# An antibody Fv at the helical face of an anti-sigma factor antagonist

An isoleucine near the end of a helix offers both a hydrophobic side chain and a backbone open to hydrogen bonding. It belongs to the target, an anti-sigma factor antagonist from Actinomycetota, possibly a single domain of that protein. Every structure described here was predicted, and every statement about binding was deduced from those models without measurement.

Target sequence: MEFAVTASFEGDLQVVATQGDLDVHAAPQLSSILMPLVQPGSKVVIEMSRTPFMDSSGLAAIVEAGAKARDVDGYLCLAAPGDRVGKVLEITGVDTLIDVFDSLESAQLGR

Starting Fv: VH: EVQLVESGGGLVQPGGSLRLSCAASGFTLSDYGMHWVRQAPGKGLEWVASIFIDEGVTYYADSVKGRFTISADTSKNTAYLQMNSLRAEDTAVYYCARGPDEEDGIEGHQFAYWGQGTLVTVSS VL: DIQMTQSPSSLSASVGDRVTITCRASQSVGGWVAWYQQKPGKAPKLLIYSNTSLQSGVPSRFSGSRSGTDFTLTISSLQPEDFATYYCQQFNLLSQKFTFGQGTKVEIK

Modelled complex:
């Protein structure tokens, strides 16, 4: 499946939606869109419902963006990861640094 | 059944070169991460290099970067470690290893199958 | 870089003892741990992967756990075939490196 990233607003959240596998080829594409959006006061959610697989390269891009968000007093969270992606977040402990929500709606409420 | 057989070890002078081979059977090499791990006599394990063929990426330990090259020949189902500018501290048994059967992006970075090793001795 | 400090470096134990081996990582997030057993003259054997998952064919007396930066291998009741050297190993996605602990030799006594 061809990887794609789109950015939009939903209320006060900047929504970065990913489609396709988040792997070594996808990670730079994600970073190029995501990193500029992480700014002081920003609220960014990565919506992952259409991303069935993520490897260490993809996860590294997310962790880097999360670190930037913390550094600039912004906010980054994840919404709707599938079972395989959620397992990666749990095993690596990334879900203790970055909030993970079951859906975009819950990310909007639980902020 | 999965088997890995290392070959190409031997005695070599400092500054010399050697190429190790890891002949794989029971699986298609390009489907898995392949790794080299070494163990100096009486010492612990040290990761050396990894190749992920379908992803087109290689990784190296700092201690060997610039001197060693990991590669693969899928037509021969064989991985290689080209070792140049060898030093006494490179003396070790060199193992090749394969990642686990299942892909979840994370488990491929753990060494599920191992060969029996080949000894490299760097001595003047 | 992530450093793995494995302890103890050696221990003496009797058949039936509970054995605990610890690896401490300098950072806990962005990494996960596997445990290997190695007997003299043999290649290592994977015991535990992804912190806590038991590799196929490994006896249930082996277990792995994590608390913060501490990763632990436990053998609930040591058997004669368990006298070996044990290594922890982490892959850390931020450093892109595999790091082994220095090993723990489990000896009969």
């Amino acid at each position: 499946m061809e990887f794609a990233v789109t950015a939009s607003f939903e209320g006060d959240l900047q929504v970065v939606a990913t489609q396709g596998d988040l792997d070594v080829h996808a990670a730079p594409q994600l970073s190029s869109i995501l990193m500029p959006l992480v700014q002081p006061g920003s609220k960014v959610v990565i919506e992952m419902s259409r991303t069935p697989f993520m490897d260490s390269s993809g996860l590294a891009a997310i962790v880097e963006a999360g670190a930037k968000a913390r550094d600039v007093d912004g906010y980054l969270c994840l919404a709707a990861p599938g079972d395989r992606v959620g397992k990666v977040l749990e095993i690596t402990g990334v879900d203790t640094l970055i909030d993970v929500f079951d859906s975009l709606e819950s990310a909007q409420l639980g902020r | 059944e999965v088997q890995l057989v290392e070959s190409g070890g031997g005695l070599v002078q400092p500054g010399g070169s050697l190429r190790l081979s890891c002949a794989a059977s029971g699986f298609t090499l390009s489907d898995y991460g392949m790794h080299w791990v070494r163990q100096a006599p009486g010492k612990g394990l040290e990761w050396v290099a990894s190749i992920f063929i379908d992803e087109g990426v290689t990784y190296y330990a700092d201690s060997v970067k610039g001197r060693f090259t990991i590669s693969a020949d899928t037509s021969k189902n064989t991985a290689y470690l080209q070792m140049n500018s060898l030093r006494a501290e490179d003396t070790a048994v060199y193992y090749c290893a394969r990642g686990p059967d299942e892909e979840d992006g994370i488990e491929g970075h753990q060494f599920a199958y191992w060969g029996q090793g080949t000894l490299v001795t760097v001595s003047s | 870089d992530i450093q793995m400090t494995q302890s103890p470096s050696s221990l003496s134990a009797s058949v039936g003892d509970r054995v605990t081996i610890t690896c401490r990582a300098s950072q806990s997030v962005g990494g996960w741990v596997a445990w290997y057993q190695q007997k003299p003259g043999k290649a290592p054997k994977l015991l535990i992967y992804s912190n806590t998952s038991l590799q196929s064919g490994v006896p249930s007396r082996f277990s792995g756990s994590r608390s913060g930066t501490d990763f632990t291998l436990t053998i609930s009741s040591l058997q004669p075939e368990d006298f070996a050297t044990y290594y922890c190993q982490q892959f850390n996605l931020l450093s892109q490196k595999f790091t082994f602990g220095q090993g723990t030799k489990v000896e009969i006594k």

HC and LC mark the binder's heavy and light chains, each numbered sequentially. A script chose the edits, applying them to the incumbent, the best design up to that point.

Initially, that isoleucine, target Ile91, lay against LC Trp32 and Ser50, with its backbone hydrogen-bonded to LC Asn51. CDR-L3 covered target Ser56, Leu59, Ala60 and Val63, while the heavy chain reached target Val24, Lys87 and Val88.

## The edges of the site

The first design, HC p.Glu55Gln/LC p.Val29Tyr, was predicted to be neutral, and the incumbent stayed. In CDR-L1, the tyrosine kept the valine's contact with target Leu97 and extended to Val63, while HC Asp104 gained a salt bridge to target Arg84. The CDR-H2 glutamine, however, only grazed target Val24, where glutamate had packed. Gains and losses may have cancelled.

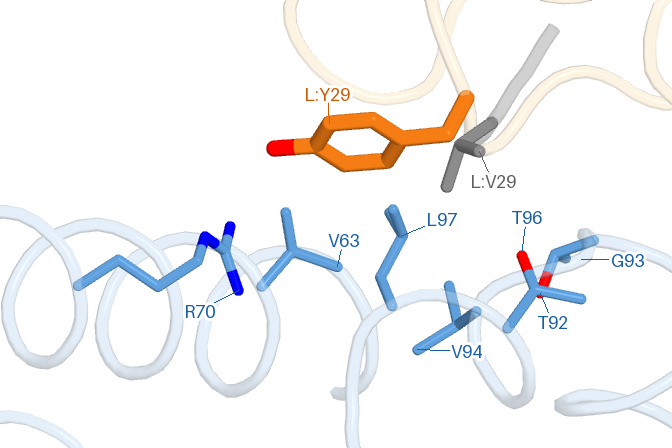
LC p.Val29Tyr near target Val63 and Leu97, with the old side chain gray, the new one orange and target residues blue. In every panel, a dashed line is a polar contact in that particular model; the text follows the consensus of the predictions, so the two can differ.

With HC p.Glu55Asp/p.Asp104Gly, computed binding went up, and both edits were carried forward. The shorter acid still rested on target Val24. In CDR-H3, the aspartate at 104 had only brushed the target, as did its replacement. Nearby, HC Ile106 moved from target Val88 to Ile91, and LC Gly31 gained a backbone hydrogen bond to target Thr92. Glycine's flexibility may have let the loop settle, although neither edit was tested alone.

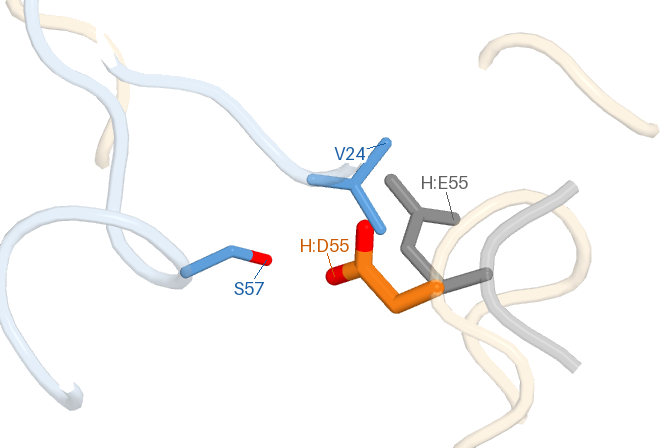
HC p.Glu55Asp near target Val24 and Ser57, with the old binder overlaid on the new pose.

## Light-chain loops on the helices

LC p.Leu94Lys left computed binding about unchanged and was not kept. This CDR-L3 leucine had only skimmed target Val63, and lysine found no stable partner. The bond from LC Gly31 to target Thr92 also disappeared. Position 94 was probably exposed enough to leave a charge in water.

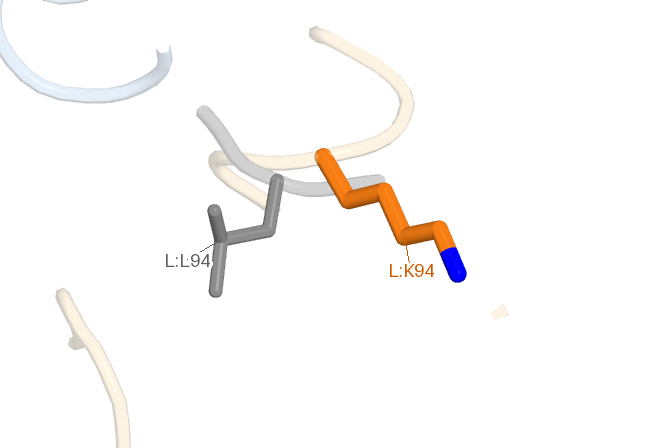
LC p.Leu94Lys, with the old binder superposed on the new pose and no target residue close enough to draw.

The design carrying LC p.Leu93Ile/p.Leu94Ile was predicted to bind more weakly. LC Ile93 retained the contact with target Leu59 and added Val63, which LC Ile94 now also met firmly. The added packing did not explain the decline, though adjacent β-branched residues might have strained the loop.

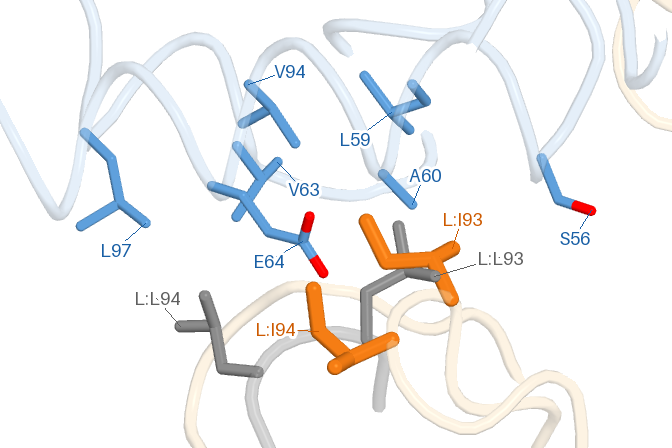
LC p.Leu93Ile/p.Leu94Ile beside target Leu59, Ala60 and Val63.

LC p.Ser50Phe was predicted to be deleterious. Serine and phenylalanine both lay against target Ile91 from CDR-L2, and LC Gln96 picked up a hydrogen bond to target Ser56. An aromatic ring often suits an isoleucine, but this one reached no new partner and may have crowded a well-filled space.

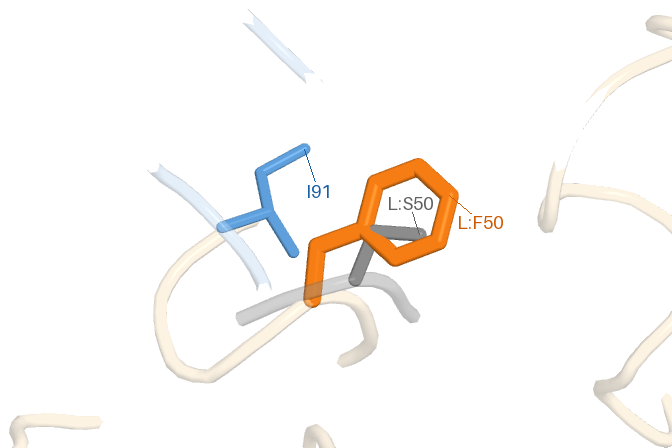
LC p.Ser50Phe next to target Ile91.

## CDR-H3 and the surface around target Ile91

Computed binding fell sharply with HC p.Asp54Lys/p.Gly105Leu. Neither residue at CDR-H2 position 54 held a steady contact. HC Gly105 had run lightly along target Phe53 through Ser56, whereas leucine brushed only Phe53. Although LC Gln96 bonded to target Ser56, both HC Ile106 and LC Trp32 lost their packing on target Ile91. Bulk at 105 may have displaced the loop, but the charge reversal could also have contributed.

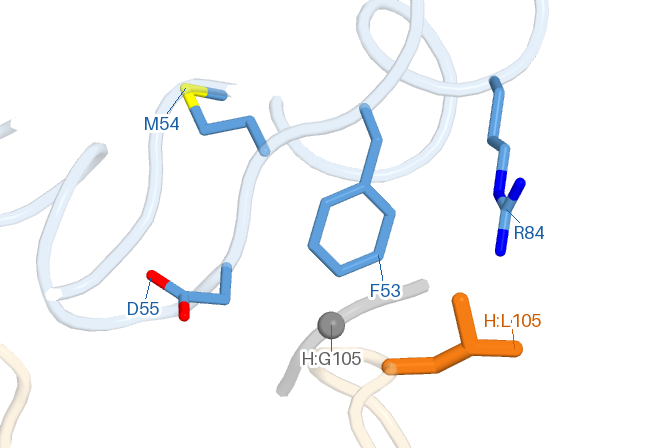
HC p.Gly105Leu near target Phe53, Met54 and Asp55.

HC p.Gly105Asn/LC p.Leu94Ile was predicted to bind much more weakly. LC Ile94 packed on target Val63, but the asparagine lost glycine's light contacts. HC Ile106 slipped from target Ile91 back to Val88, and LC Gly31 lost its bond to target Thr92. Since both replacements of HC Gly105 accompanied the loss of Ile106's contact with Ile91, there may have been little room for a side chain.

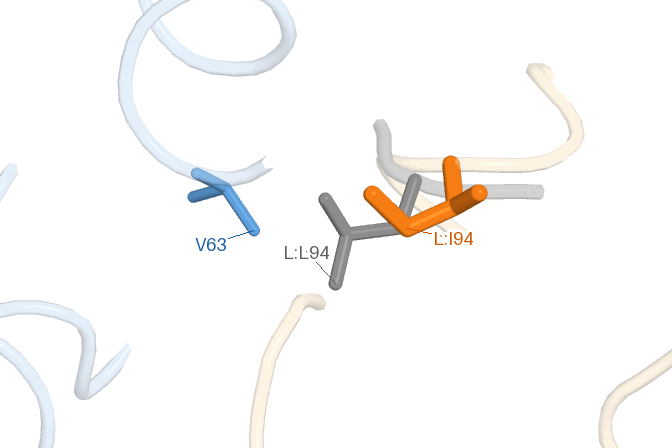
LC p.Leu94Ile beside target Val63, with the old binder overlaid on the new pose.

For HC p.Ile106Met/LC p.Gly31Leu, computed binding dropped steeply. HC Ile106 had nestled against target Ser56, Ile91 and Thr92, and LC Gly31 had bonded to the Thr92 backbone. The edited Fv could not be placed reliably, so its contacts were unknown. Either flexible methionine or bulky leucine could have upset this closely fitted region.

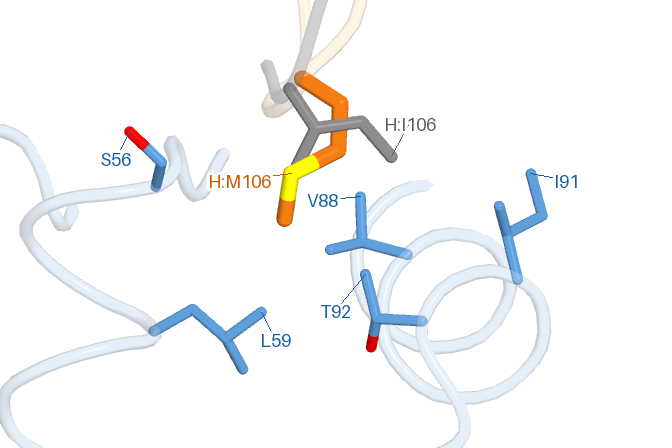
HC p.Ile106Met with target Ser56, Ile91 and Thr92.

LC p.Gly31Ala/p.Leu93Ile was predicted to bind more tightly and became the incumbent. Where leucine had packed on target Leu59, isoleucine spanned Ser56, Leu59 and Ala60. Alanine only grazed target Ile91 and Thr92, without glycine's backbone bond in this model, but may have steadied CDR-L1. Because LC Ile93 had also appeared in a design predicted to be weaker, its value may have depended on the accompanying edit.

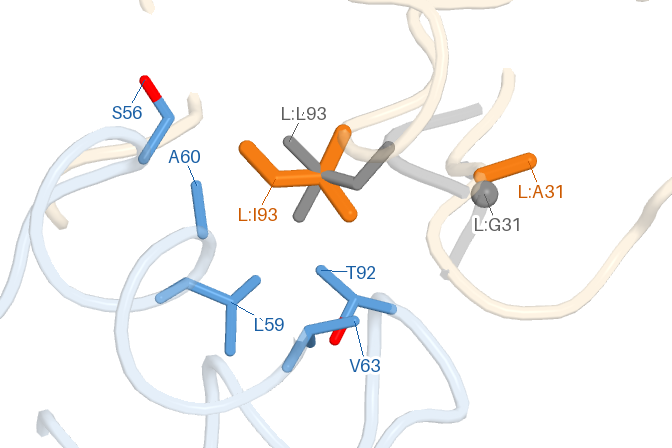
LC p.Leu93Ile/p.Gly31Ala with target Ser56, Leu59, Ala60 and Thr92.

## Contacts near target Ser56 and Arg84

Computed binding went down with HC p.Gly104Asp/p.His109Leu. The restored aspartate, like glycine, only skirted target Phe53 and Arg84. Leucine could not reproduce the hydrogen bond from HC His109 to target Ser56. CDR-L3 gained packing on target Ser56, Val63 and Glu64, but LC Val29 left target Leu97 and LC Gly30 lost its backbone bond to target Thr92. Those losses apparently outweighed the gains.

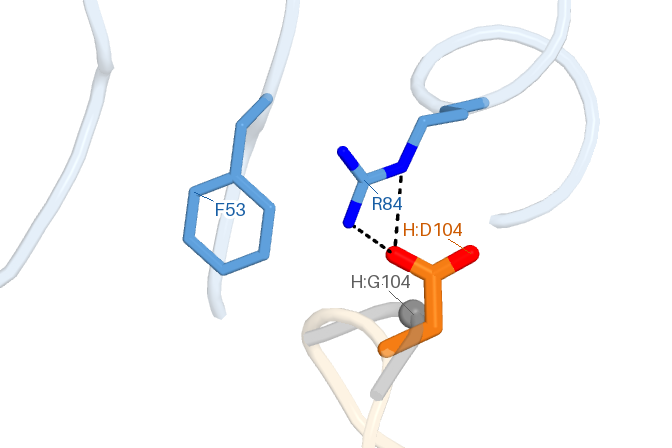
HC p.Gly104Asp near target Phe53 and Arg84.

The single edit HC p.Glu103Tyr was predicted to be deleterious. The CDR-H3 glutamate had lain loosely by target Phe53 and Arg84, and tyrosine made no lasting contact. The acid may have supplied an attraction to the arginine even without a salt bridge.

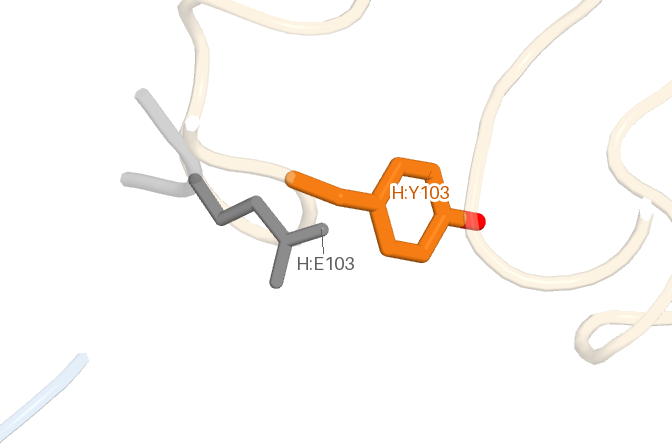
HC p.Glu103Tyr, with the old binder superposed on the new pose and no target residue within drawing range.

After LC p.Ile93Thr, the Fv was predicted to bind far more weakly. Threonine still met target Ser56 and Leu59 but lost Ala60, and new packing by LC Val29 on target Val94 and LC Phe91 on target Ser56 did not compensate. Both side chains are β-branched, so the likely cost was placing a smaller, hydroxyl-bearing one on a largely nonpolar patch.

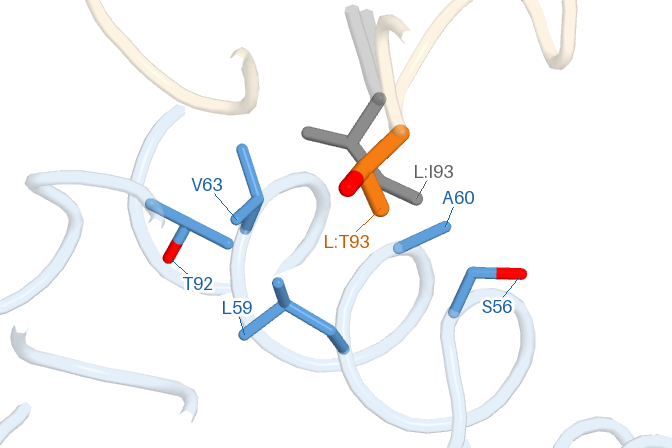
LC p.Ile93Thr against target Ser56, Leu59 and Ala60.

## CDR-H2 and the periphery

HC p.Asp55Tyr/p.Gly104Ala lowered computed binding greatly. HC Asp55 had packed on target Val24, close to the like charge of target Asp55. Tyrosine preserved the packing and hydrogen-bonded to that acid, seemingly a good exchange, while alanine lost the light contacts of HC Gly104. CDR-H3 may have needed its glycine, though a penalty from the ring could not be excluded.

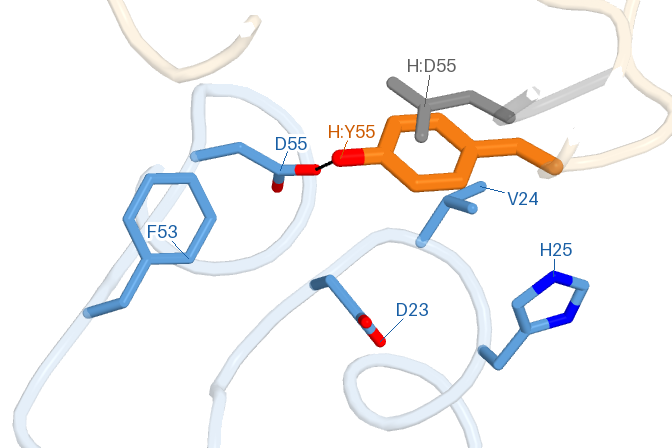
HC p.Asp55Tyr among target Val24, His25 and Asp55.

HC p.Asp55Gly was predicted to be beneficial and was carried forward. Glycine gave up most of the contact with target Val24 but removed the carboxylate facing target Asp55. Relieving that repulsion without adding bulk was plausibly worth more than the packing.

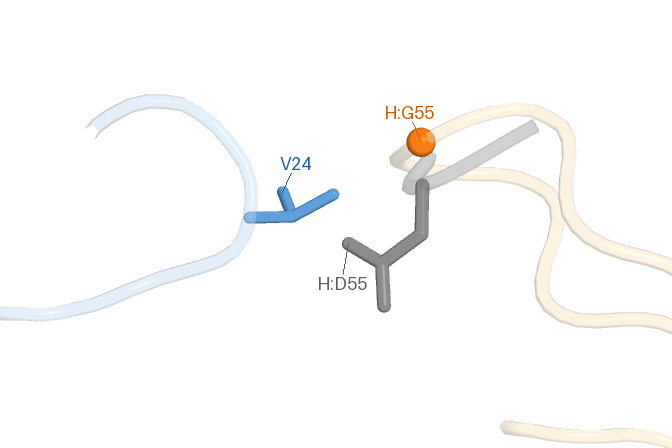
HC p.Asp55Gly near target Val24, with the old binder overlaid on the new pose.

A large fall in computed binding followed HC p.Asp54Ser/p.His109Lys. In the incumbent, HC Asp54 hydrogen-bonded to target His25, and HC His109 lightly touched target Ser56. No trustworthy arrangement emerged for the new complex, leaving open whether the lost acid or the added positive charge was responsible.

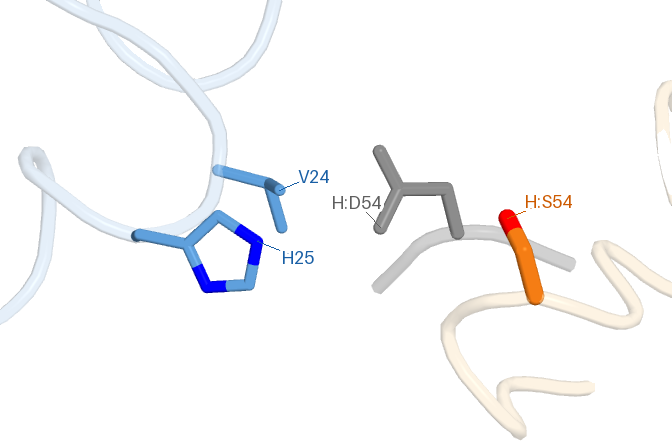
HC p.Asp54Ser near target Val24 and His25.

LC p.Ser28Thr/p.Leu94Val was predicted to bind more weakly. At CDR-L1 position 28, both residues merely brushed target Thr92. LC Leu94 had packed on target Val63 in this incumbent, and the shorter valine scarcely reached it. That loss was a possible cause, although lysine's earlier neutrality argued against a strict need for leucine.

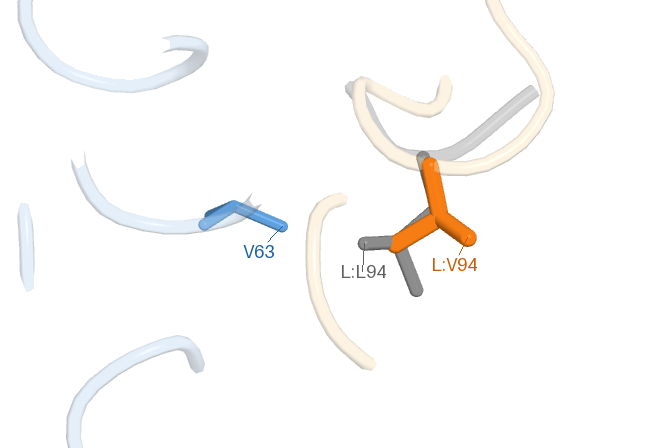
LC p.Leu94Val beside target Val63.

## The assembled interface

The best design combined HC p.Glu55Gly/p.Asp104Gly with LC p.Gly31Ala/p.Leu93Ile. It was predicted to bind far more tightly than the starting Fv, with a confidently modelled interface.

Final Fv: VH: EVQLVESGGGLVQPGGSLRLSCAASGFTLSDYGMHWVRQAPGKGLEWVASIFIDGGVTYYADSVKGRFTISADTSKNTAYLQMNSLRAEDTAVYYCARGPDEEGGIEGHQFAYWGQGTLVTVSS VL: DIQMTQSPSSLSASVGDRVTITCRASQSVGAWVAWYQQKPGKAPKLLIYSNTSLQSGVPSRFSGSRSGTDFTLTISSLQPEDFATYYCQQFNILSQKFTFGQGTKVEIK

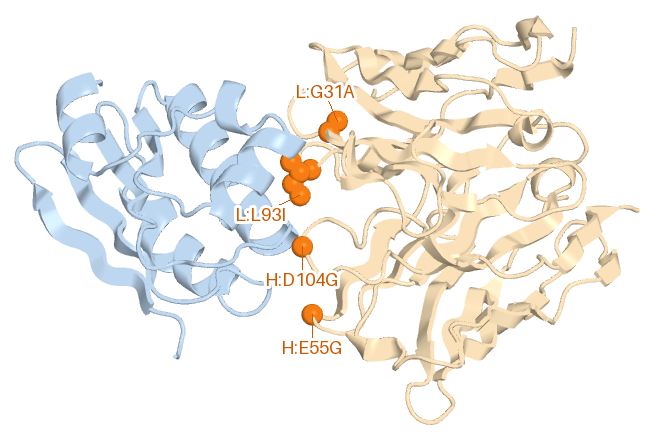
The final complex, with the target pale blue, the binder pale orange and side chains that differ from the start as orange spheres.

The predictions favor enclosing target Ile91 with hydrophobic HC Ile106 and LC Trp32 and a small LC Ser50. In the final model, LC Asn51 and framework Arg66 hydrogen-bonded to the Ile91 backbone, while LC Gly30 and Ala31 bonded backbone to backbone with target Thr92. The patch at target Ser56, Leu59 and Ala60 suits a nonpolar residue such as LC Ile93, flanked by LC Leu94 on target Val63 and LC Val29 on target Leu97.

On the heavy chain, the predictions favor glycine at 55 and, less certainly, at 104 and 105, the last of which bonded through its backbone to target Ser56. They also support keeping HC Glu103 near target Arg84 and, tentatively, HC Asp54 by target His25 and histidine at HC 109. They argue against an acid facing target Asp55, a small polar residue at LC 93, a large ring at LC 50 and added bulk at the tip of CDR-H3.